The target is a BON domain-containing protein from Actinomycetota, possibly a single domain of it.

Target sequence: MHAVAEPPVTPTPVGAEELVRPVLDQRRVVVRLRDGETILVGGSPSYEDALVLAQKTILELGDVGEGEWPMLGDRFVNPDAIVSVDVLRWT

Starting nanobody, numbered sequentially along the chain: QVQLVESGGGLVQAGDSLRLSCAASGRTSSRFAMGWFRQALGKEREFVAVISWTSGGTYYTDSVKGRFTISRDNAKNTVYLQMNSLKPEDTAVYYCARSDRLVRRGSIRPEQFDYWGQGTQVTVSS

Backbone model:
Amino acid sequence: MHAVAEPPVTPTPVGAEELVRPVLDQRRVVVRLRDGETILVGGSPSYEDALVLAQKTILELGDVGEGEWPMLGDRFVNPDAIVSVDVLRWT
Amino acid sequence: QVQLVESGGGLVQAGDSLRLSCAASGRTSSRFAMGWFRQALGKEREFVAVISWTSGGTYYTDSVKGRFTISRDNAKNTVYLQMNSLKPEDTAVYYCARSDRLVRRGSIRPEQFDYWGQGTQVTVSS
Repeated sequence: MHAVAEPPVTPTPVGAEELVRPVLDQRRVVVRLRDGETILVGGSPSYEDALVLAQKTILELGDVGEGEWPMLGDRFVNPDAIVSVDVLRWT
Repeated sequence: QVQLVESGGGLVQAGDSLRLSCAASGRTSSRFAMGWFRQALGKEREFVAVISWTSGGTYYTDSVKGRFTISRDNAKNTVYLQMNSLKPEDTAVYYCARSDRLVRRGSIRPEQFDYWGQGTQVTVSS
């Protein structure tokens, strides 16, 4: 089941363009901070892979010890500032 | 399968510079970090530096801050460790490593890394 209402893309011709499928189905996983800012955690080639990454991220955020702030983007973020882990379409 | 291949180690004198390289190949991941650890004779493997592949964010152990710089080249799929102002206590086998998990401040240990290179010897003489 696709969350995106885009029409199917025609197959890419031969060559090194093996990446067409990941682009069309690509998702990004972000953490959302209390101030509304989002920080990219990673990209995924499909919605299902993004759910796996999001679930893994939630578990890892829940397992941090006192003062062990995770590195998100170019900074260490206080887990108390994180309100959600979102799976978003690449656009 | 992920393969990591280090190069650039050698024998240098105190105060010299050296640049280590780690070429990565194999499976991609939606999120990973790469870093360097080192192991001196008779000691445990210790954290040196890490870079987030997604964001380019970096973190260093205190004893190398200001002297070592970790960087990456996306086109070559390669991570570097520029080591300046080398000291005899920097003598160790240096290992490239990759983690597919979140890196956390103050608790970066070898067990958090999933893939390892074979190591390259760096020897700094007085």

All structures and binding outcomes here are computed predictions, not measurements.

We begin by changing the binder's serine 52 to alanine in CDR2 and arginine 105 to glutamine in CDR3. Predicted affinity declines sharply from the baseline, our best design so far. Ser52 has no steady contact, while Arg105 pairs backbones with target Trp69 and rests against Phe76. The variant cannot be placed reliably on the target, and we discard it.

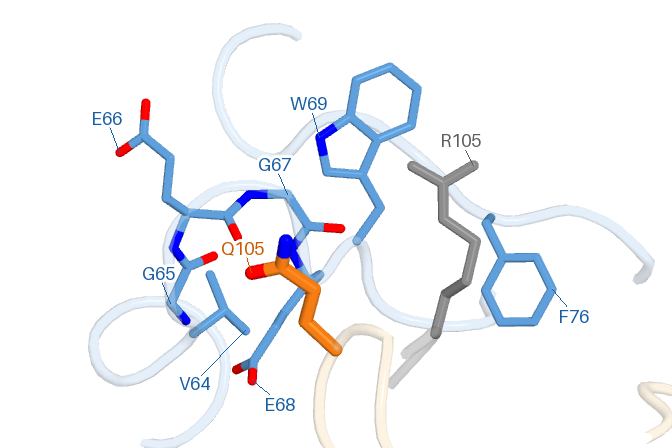
Arginine 105 to glutamine, overlaid on the earlier pose near Trp69 and Phe76, with the old side chain gray, the new one orange and target residues blue. Only one of the repeated predictions is pictured each time, with dashes for its possible hydrogen bonds; the text goes by what most predictions agree on, which may be fewer bonds.

Next we swap serine 55 to threonine in CDR2 and valine 103 to phenylalanine in CDR3. The modelled interface is plausibly far less stable. Ser55 only grazes target Gly73, whereas Val103 both packs against target Met71 and hydrogen-bonds to its backbone. An aromatic ring may be too bulky here, but no dependable pose emerges to show it.

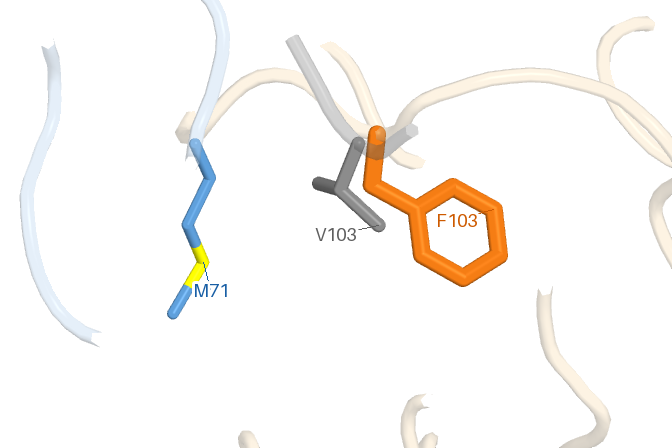
Valine 103 to phenylalanine, beside target Met71.

Now take arginine 31 to serine in CDR1, with valine 103 to isoleucine. This pair strengthens the predicted interaction and becomes the baseline. Neither residue at 31 makes a steady contact. Ile103 keeps both interactions with target Met71, and its extra carbon may improve the hydrophobic fit, though the swaps share the credit.

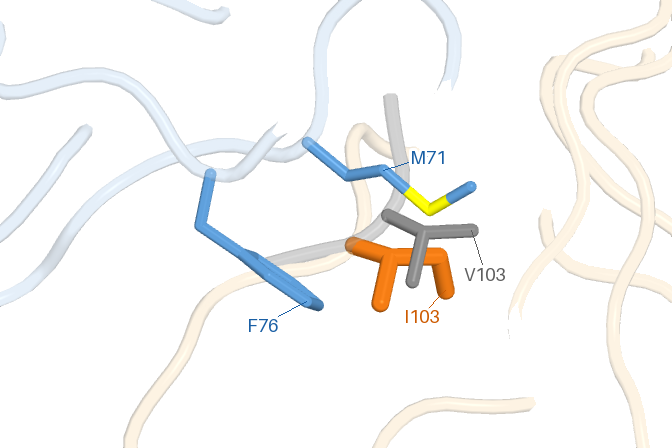
Valine 103 to isoleucine, with target Met71 and Phe76.

Serine 55 to threonine, with arginine 104 to glycine in CDR3, is predicted to be very detrimental to binding. In the new baseline, Ser55 lies against target Leu40 and Val41, pairing backbones with Val41. Arg104 forms salt bridges with target Glu60 and Glu68 and touches Val64. Glycine can supply neither charge nor packing, which may be why no credible complex results.

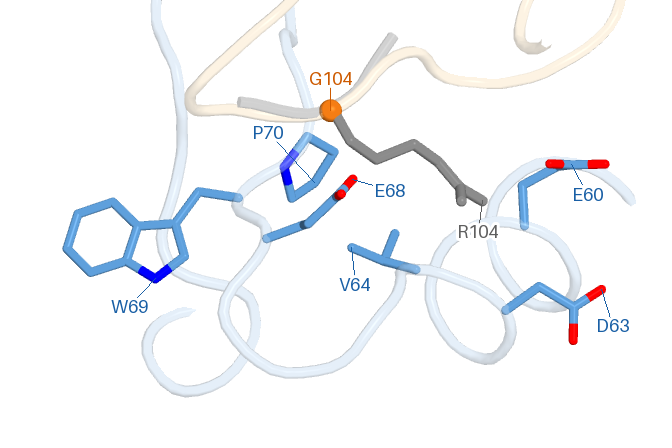
Arginine 104 to glycine, near target Glu60, Val64 and Glu68.

With phenylalanine 32 to glycine in CDR1 and leucine 102 to glycine in CDR3, predicted affinity drops steeply. Phe32 leans on Lys56 and Glu60 of the target's helix. Leu102 hydrogen-bonds through its backbone to Glu60 and nestles against Leu61 and Leu72. Removing both side chains probably strips away packing and loosens the loops; the variant has no reliable pose.

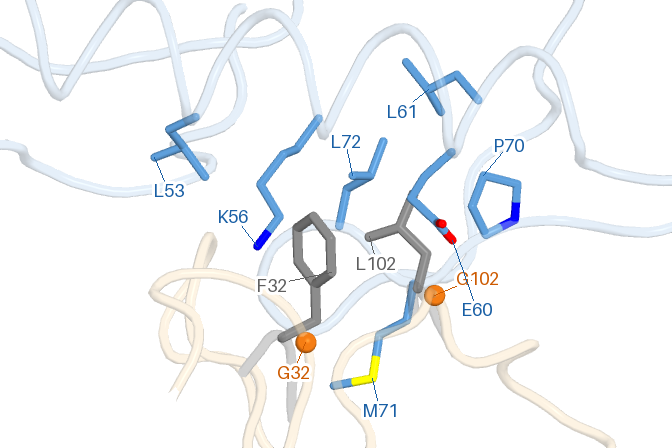
Phenylalanine 32 and leucine 102 to glycine, overlaid on the earlier pose near target Lys56, Glu60, Leu61 and Leu72.

For serine 55 to phenylalanine with arginine 104 to tyrosine, computed affinity declines greatly. Its placement is uncertain, so we reason from the old contacts. A ring may crowd the target strand at Val41, and neutral tyrosine cannot replace the salt bridges to Glu60 and Glu68.

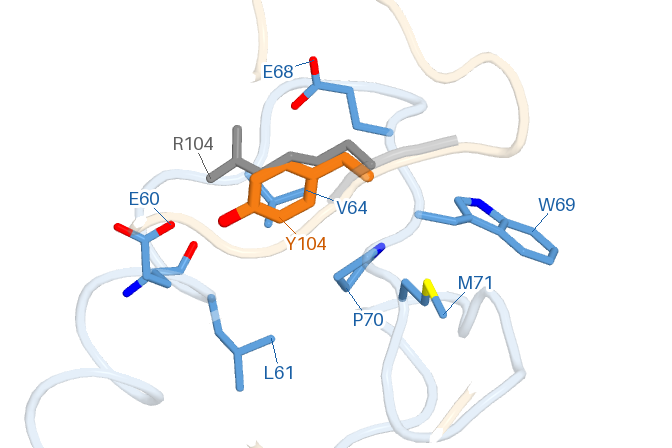
Arginine 104 to tyrosine, overlaid on the earlier pose near target Glu60 and Glu68.

After phenylalanine 32 to leucine and arginine 105 to threonine, the predicted interface is plausibly more stable, and we carry both forward. Leu32 still packs against target Lys56 but gives up Glu60. Thr105 keeps the backbone bond to Trp69, which needs no long side chain. These contacts do not explain the gain.

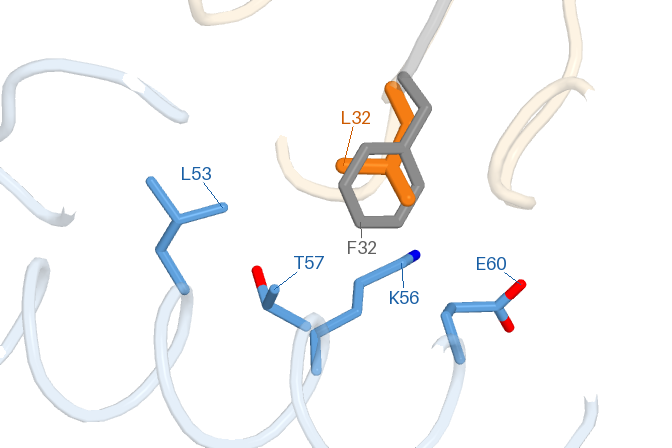
Phenylalanine 32 to leucine, beside target Lys56 and Glu60.

The next step swaps tyrosine 59 to isoleucine in CDR2 and threonine 105 to glutamate. It weakens the predicted interaction. Ile59 touches target Met71 and Phe76 just as tyrosine does. Glu105, however, loses the backbone bond and only brushes Trp69 and Phe76, while binder Thr54 loses contact with target Leu53. These losses may account for the decline.

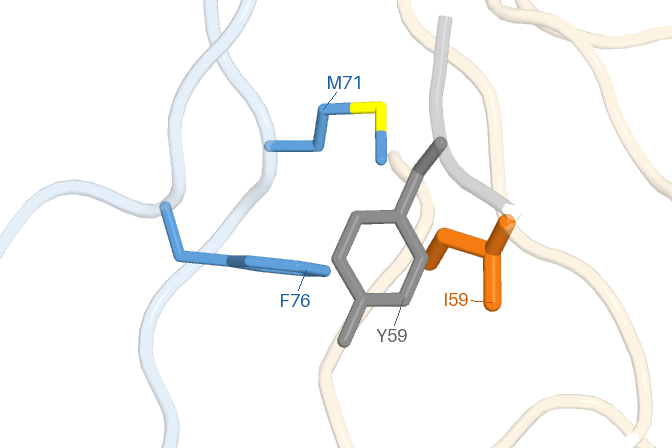
Tyrosine 59 to isoleucine, with target Met71 and Phe76.

Serine 55 to phenylalanine, this time with arginine 101 to glycine in CDR3, is expected to harm binding badly. Ser55 sits against the Val41 strand and Arg101 against target Glu60. Crowding at the first site or lost packing at the second could be responsible, but there is no trustworthy pose to inspect.

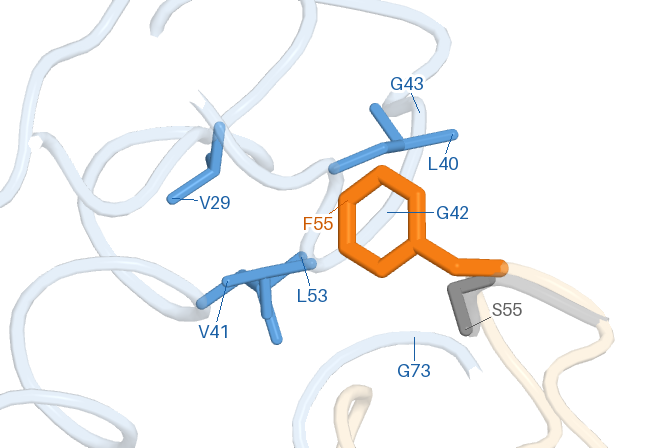
Serine 55 to phenylalanine, overlaid on the earlier pose near target Leu40 and Val41.

With threonine 105 to aspartate and isoleucine 108 to leucine, both in CDR3, predicted affinity increases, giving a new baseline. Leu108 packs against target Phe76, as isoleucine does. Asp105 lies against target Glu68, a normally unfavorable meeting of like charges, and binder Tyr59 loses Met71. Notice, though, that the backbone bond to Trp69 passes from position 105 to Arg104. This rearrangement of the loop may outweigh the repulsion.

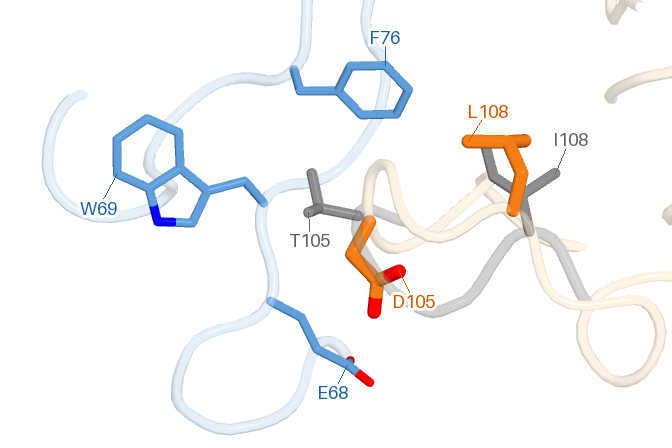
Threonine 105 to aspartate and isoleucine 108 to leucine, with target Glu68, Trp69 and Phe76.

For serine 55 to arginine with arginine 101 to tyrosine, predicted affinity falls a long way, and the binder finds no convincing position. Again a larger residue replaces the serine beside target Leu40 and Val41, while position 101 loses its positive charge near Glu60. Either could matter.

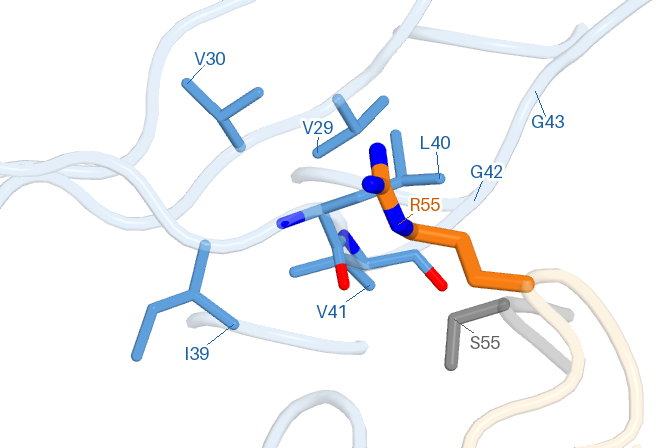
Serine 55 to arginine, overlaid on the earlier pose near target Leu40 and Val41.

After aspartate 105 to leucine and glycine 106 to leucine in CDR3, the modelled interface is plausibly much less stable. Leu105 leaves target Glu68 for Phe76, and position 106 trades a glancing contact with Phe76 for one with Gly67. Binder Tyr59 regains Met71, but Leu108 loses Phe76. Arg104 gains Val64 while losing its packing on Asp63 and its bond to Trp69. Relieving the repulsion apparently cannot pay for disturbing the loop.

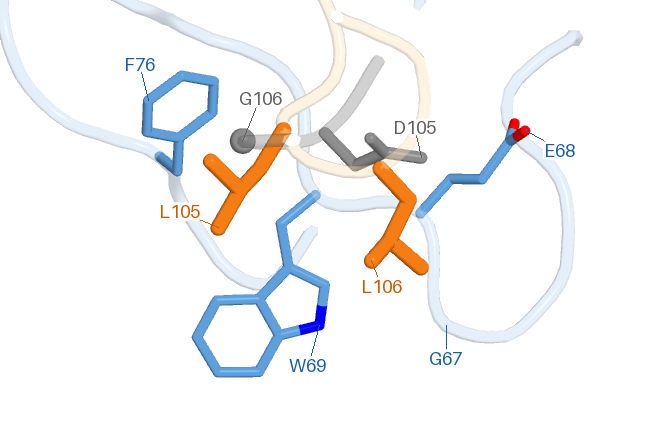
Aspartate 105 and glycine 106 to leucine, with target Gly67, Glu68, Trp69 and Phe76.

Consider aspartate 100 to tyrosine in CDR3, with aspartate 105 to isoleucine. The pair greatly weakens predicted binding. Asp100 bonds to target Lys56 through its backbone, and Asp105 adjoins Glu68. Tyrosine could in principle keep a backbone bond, so the aspartates may help shape the loop, though the unreliable pose leaves this open.

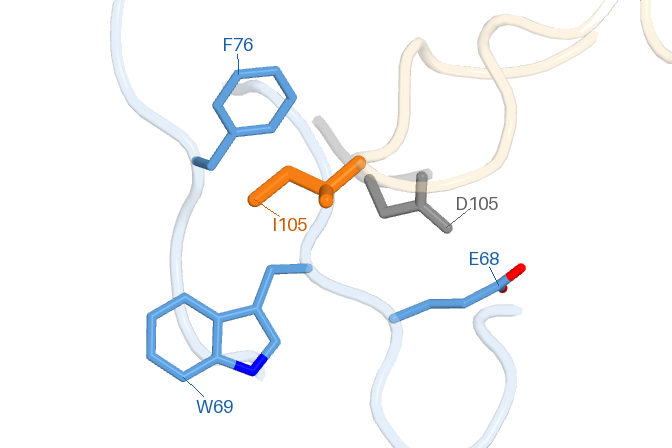
Aspartate 105 to isoleucine, near target Glu68, Trp69 and Phe76.

Glycine 57 to aspartate in CDR2, with leucine 102 to arginine, is predicted to be strongly detrimental. Gly57 skims target Met71, Gly73 and Asp74, so an aspartate could be repelled by Asp74. Arginine would put a charge where Leu102 meets the nonpolar Leu61, Pro70 and Leu72. Both reasons are inferences, since no clear binding mode emerges.

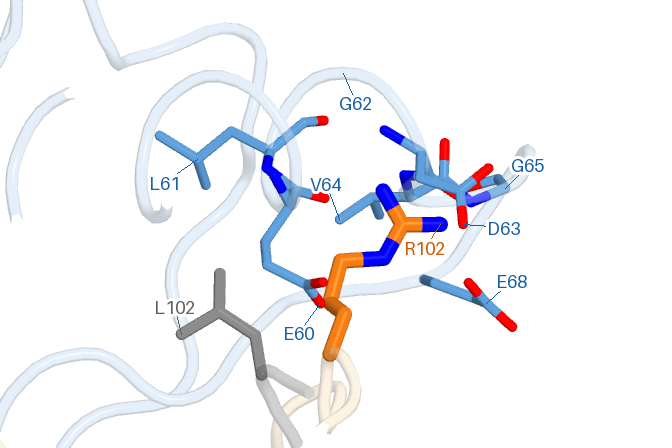
Leucine 102 to arginine, overlaid on the earlier pose near target Glu60 and Leu61.

With leucine 102 to tyrosine and aspartate 105 to asparagine, computed affinity decreases markedly. Tyr102 reaches target Val41 and hydrogen-bonds to Thr57, but gives up Leu61, Pro70 and the backbone bond to Glu60. Asn105 takes over bonding to Trp69 from Arg104, which also trades packing on Asp63 for Val64. Binder Ile103 stops packing against Met71. The new hydrogen bonds seem poor compensation for the lost hydrophobic fit.

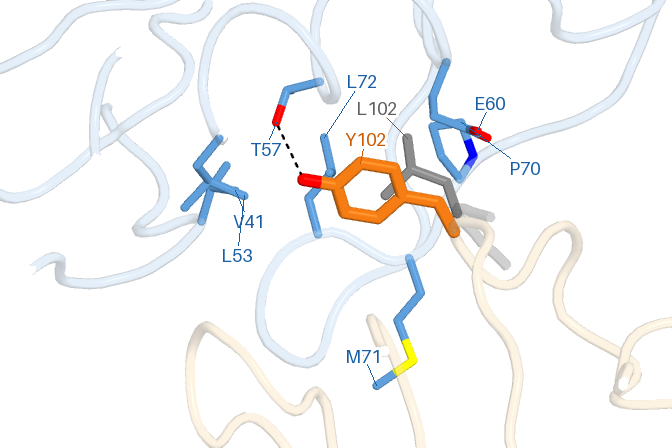
Leucine 102 to tyrosine, with target Val41, Thr57, Glu60 and Leu72.

For threonine 54 to leucine in CDR2, with leucine 108 back to isoleucine, predicted affinity declines heavily. Leu54 keeps target Leu53 and adds Gly42, but loses threonine's hydrogen bond to the Val41 backbone. Ile108 still meets Phe76; binder Tyr59 regains Met71, and Arg104 loses packing on Asp63. Earlier baselines tolerate Ile108, so the missing hydroxyl is the likelier cause.

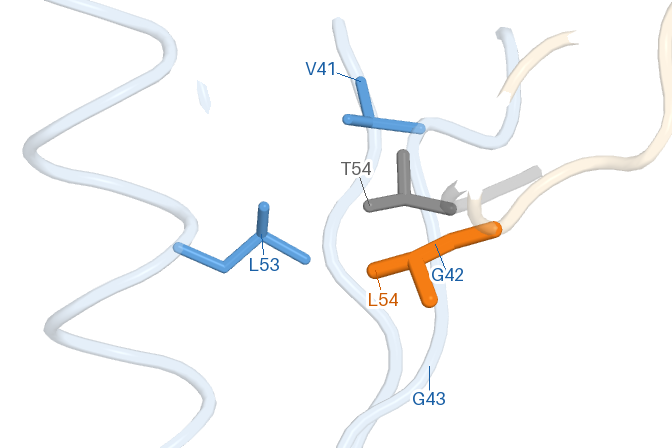
Threonine 54 to leucine, with target Val41, Gly42 and Leu53.

After aspartate 100 to valine and arginine 104 to histidine, the predicted interface is plausibly far less stable. In the baseline, Asp100 bonds to target Lys56, and Arg104 forms salt bridges with Glu60, Asp63 and Glu68. Histidine is shorter and mostly uncharged, so it probably cannot serve that acidic cluster. The variant yields no dependable complex.

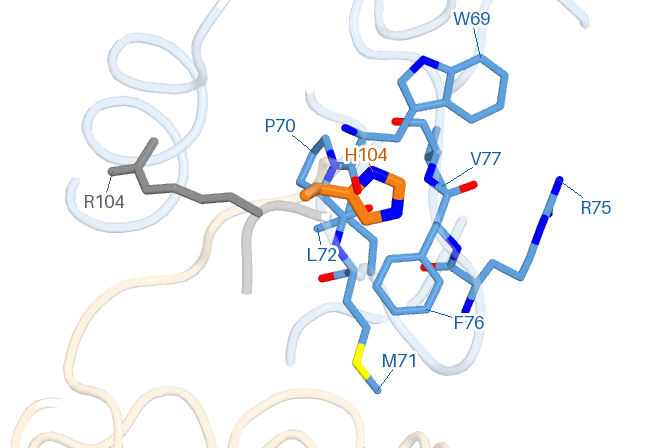
Arginine 104 to histidine, overlaid on the earlier pose near target Trp69, Pro70 and Met71.

The best design overall carries Ser31, Leu32, Ile103, Asp105 and Leu108. It is predicted to bind far better than the start, with a confidently modelled interface.

Final sequence: QVQLVESGGGLVQAGDSLRLSCAASGRTSSSLAMGWFRQALGKEREFVAVISWTSGGTYYTDSVKGRFTISRDNAKNTVYLQMNSLKPEDTAVYYCARSDRLIRDGSLRPEQFDYWGQGTQVTVSS

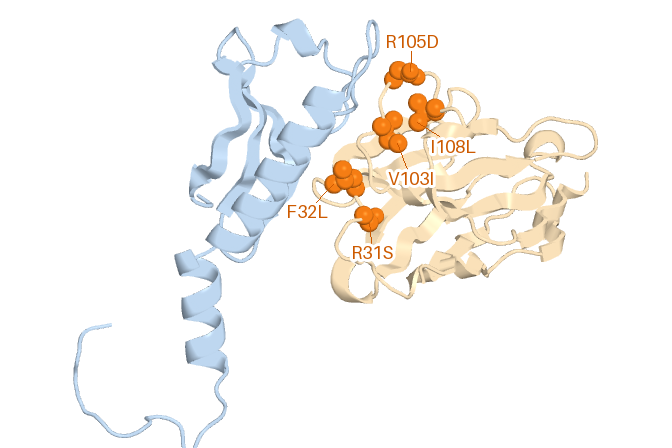
The final complex, with the target pale blue, the binder pale orange and side chains that differ from the start as orange spheres.

What does this target want? The predictions favor an interface centered on CDR3, remembering that every swap comes paired with another. Binder position 104 suits arginine, facing target Glu60, Asp63 and Glu68 and pairing backbones with Trp69. Medium aliphatic side chains suit 102, against Leu61, Pro70 and Leu72; 103, against Met71; and 108, against Phe76. Asp100 and Leu32 hold target Lys56, and Arg101 lies against Glu60. Asp105 is accepted despite the nearby Glu68.

In CDR2, the models favor small polar residues along the target's Val41 strand, Thr54 for its hydroxyl and Ser55 for its apparently close fit, with Val50 and Tyr59 covering Met71 and Phe76. They disfavor designs that enlarge 55, put aromatic rings at 102 or 103, replace packing side chains with glycine, or remove the positive charge at 104.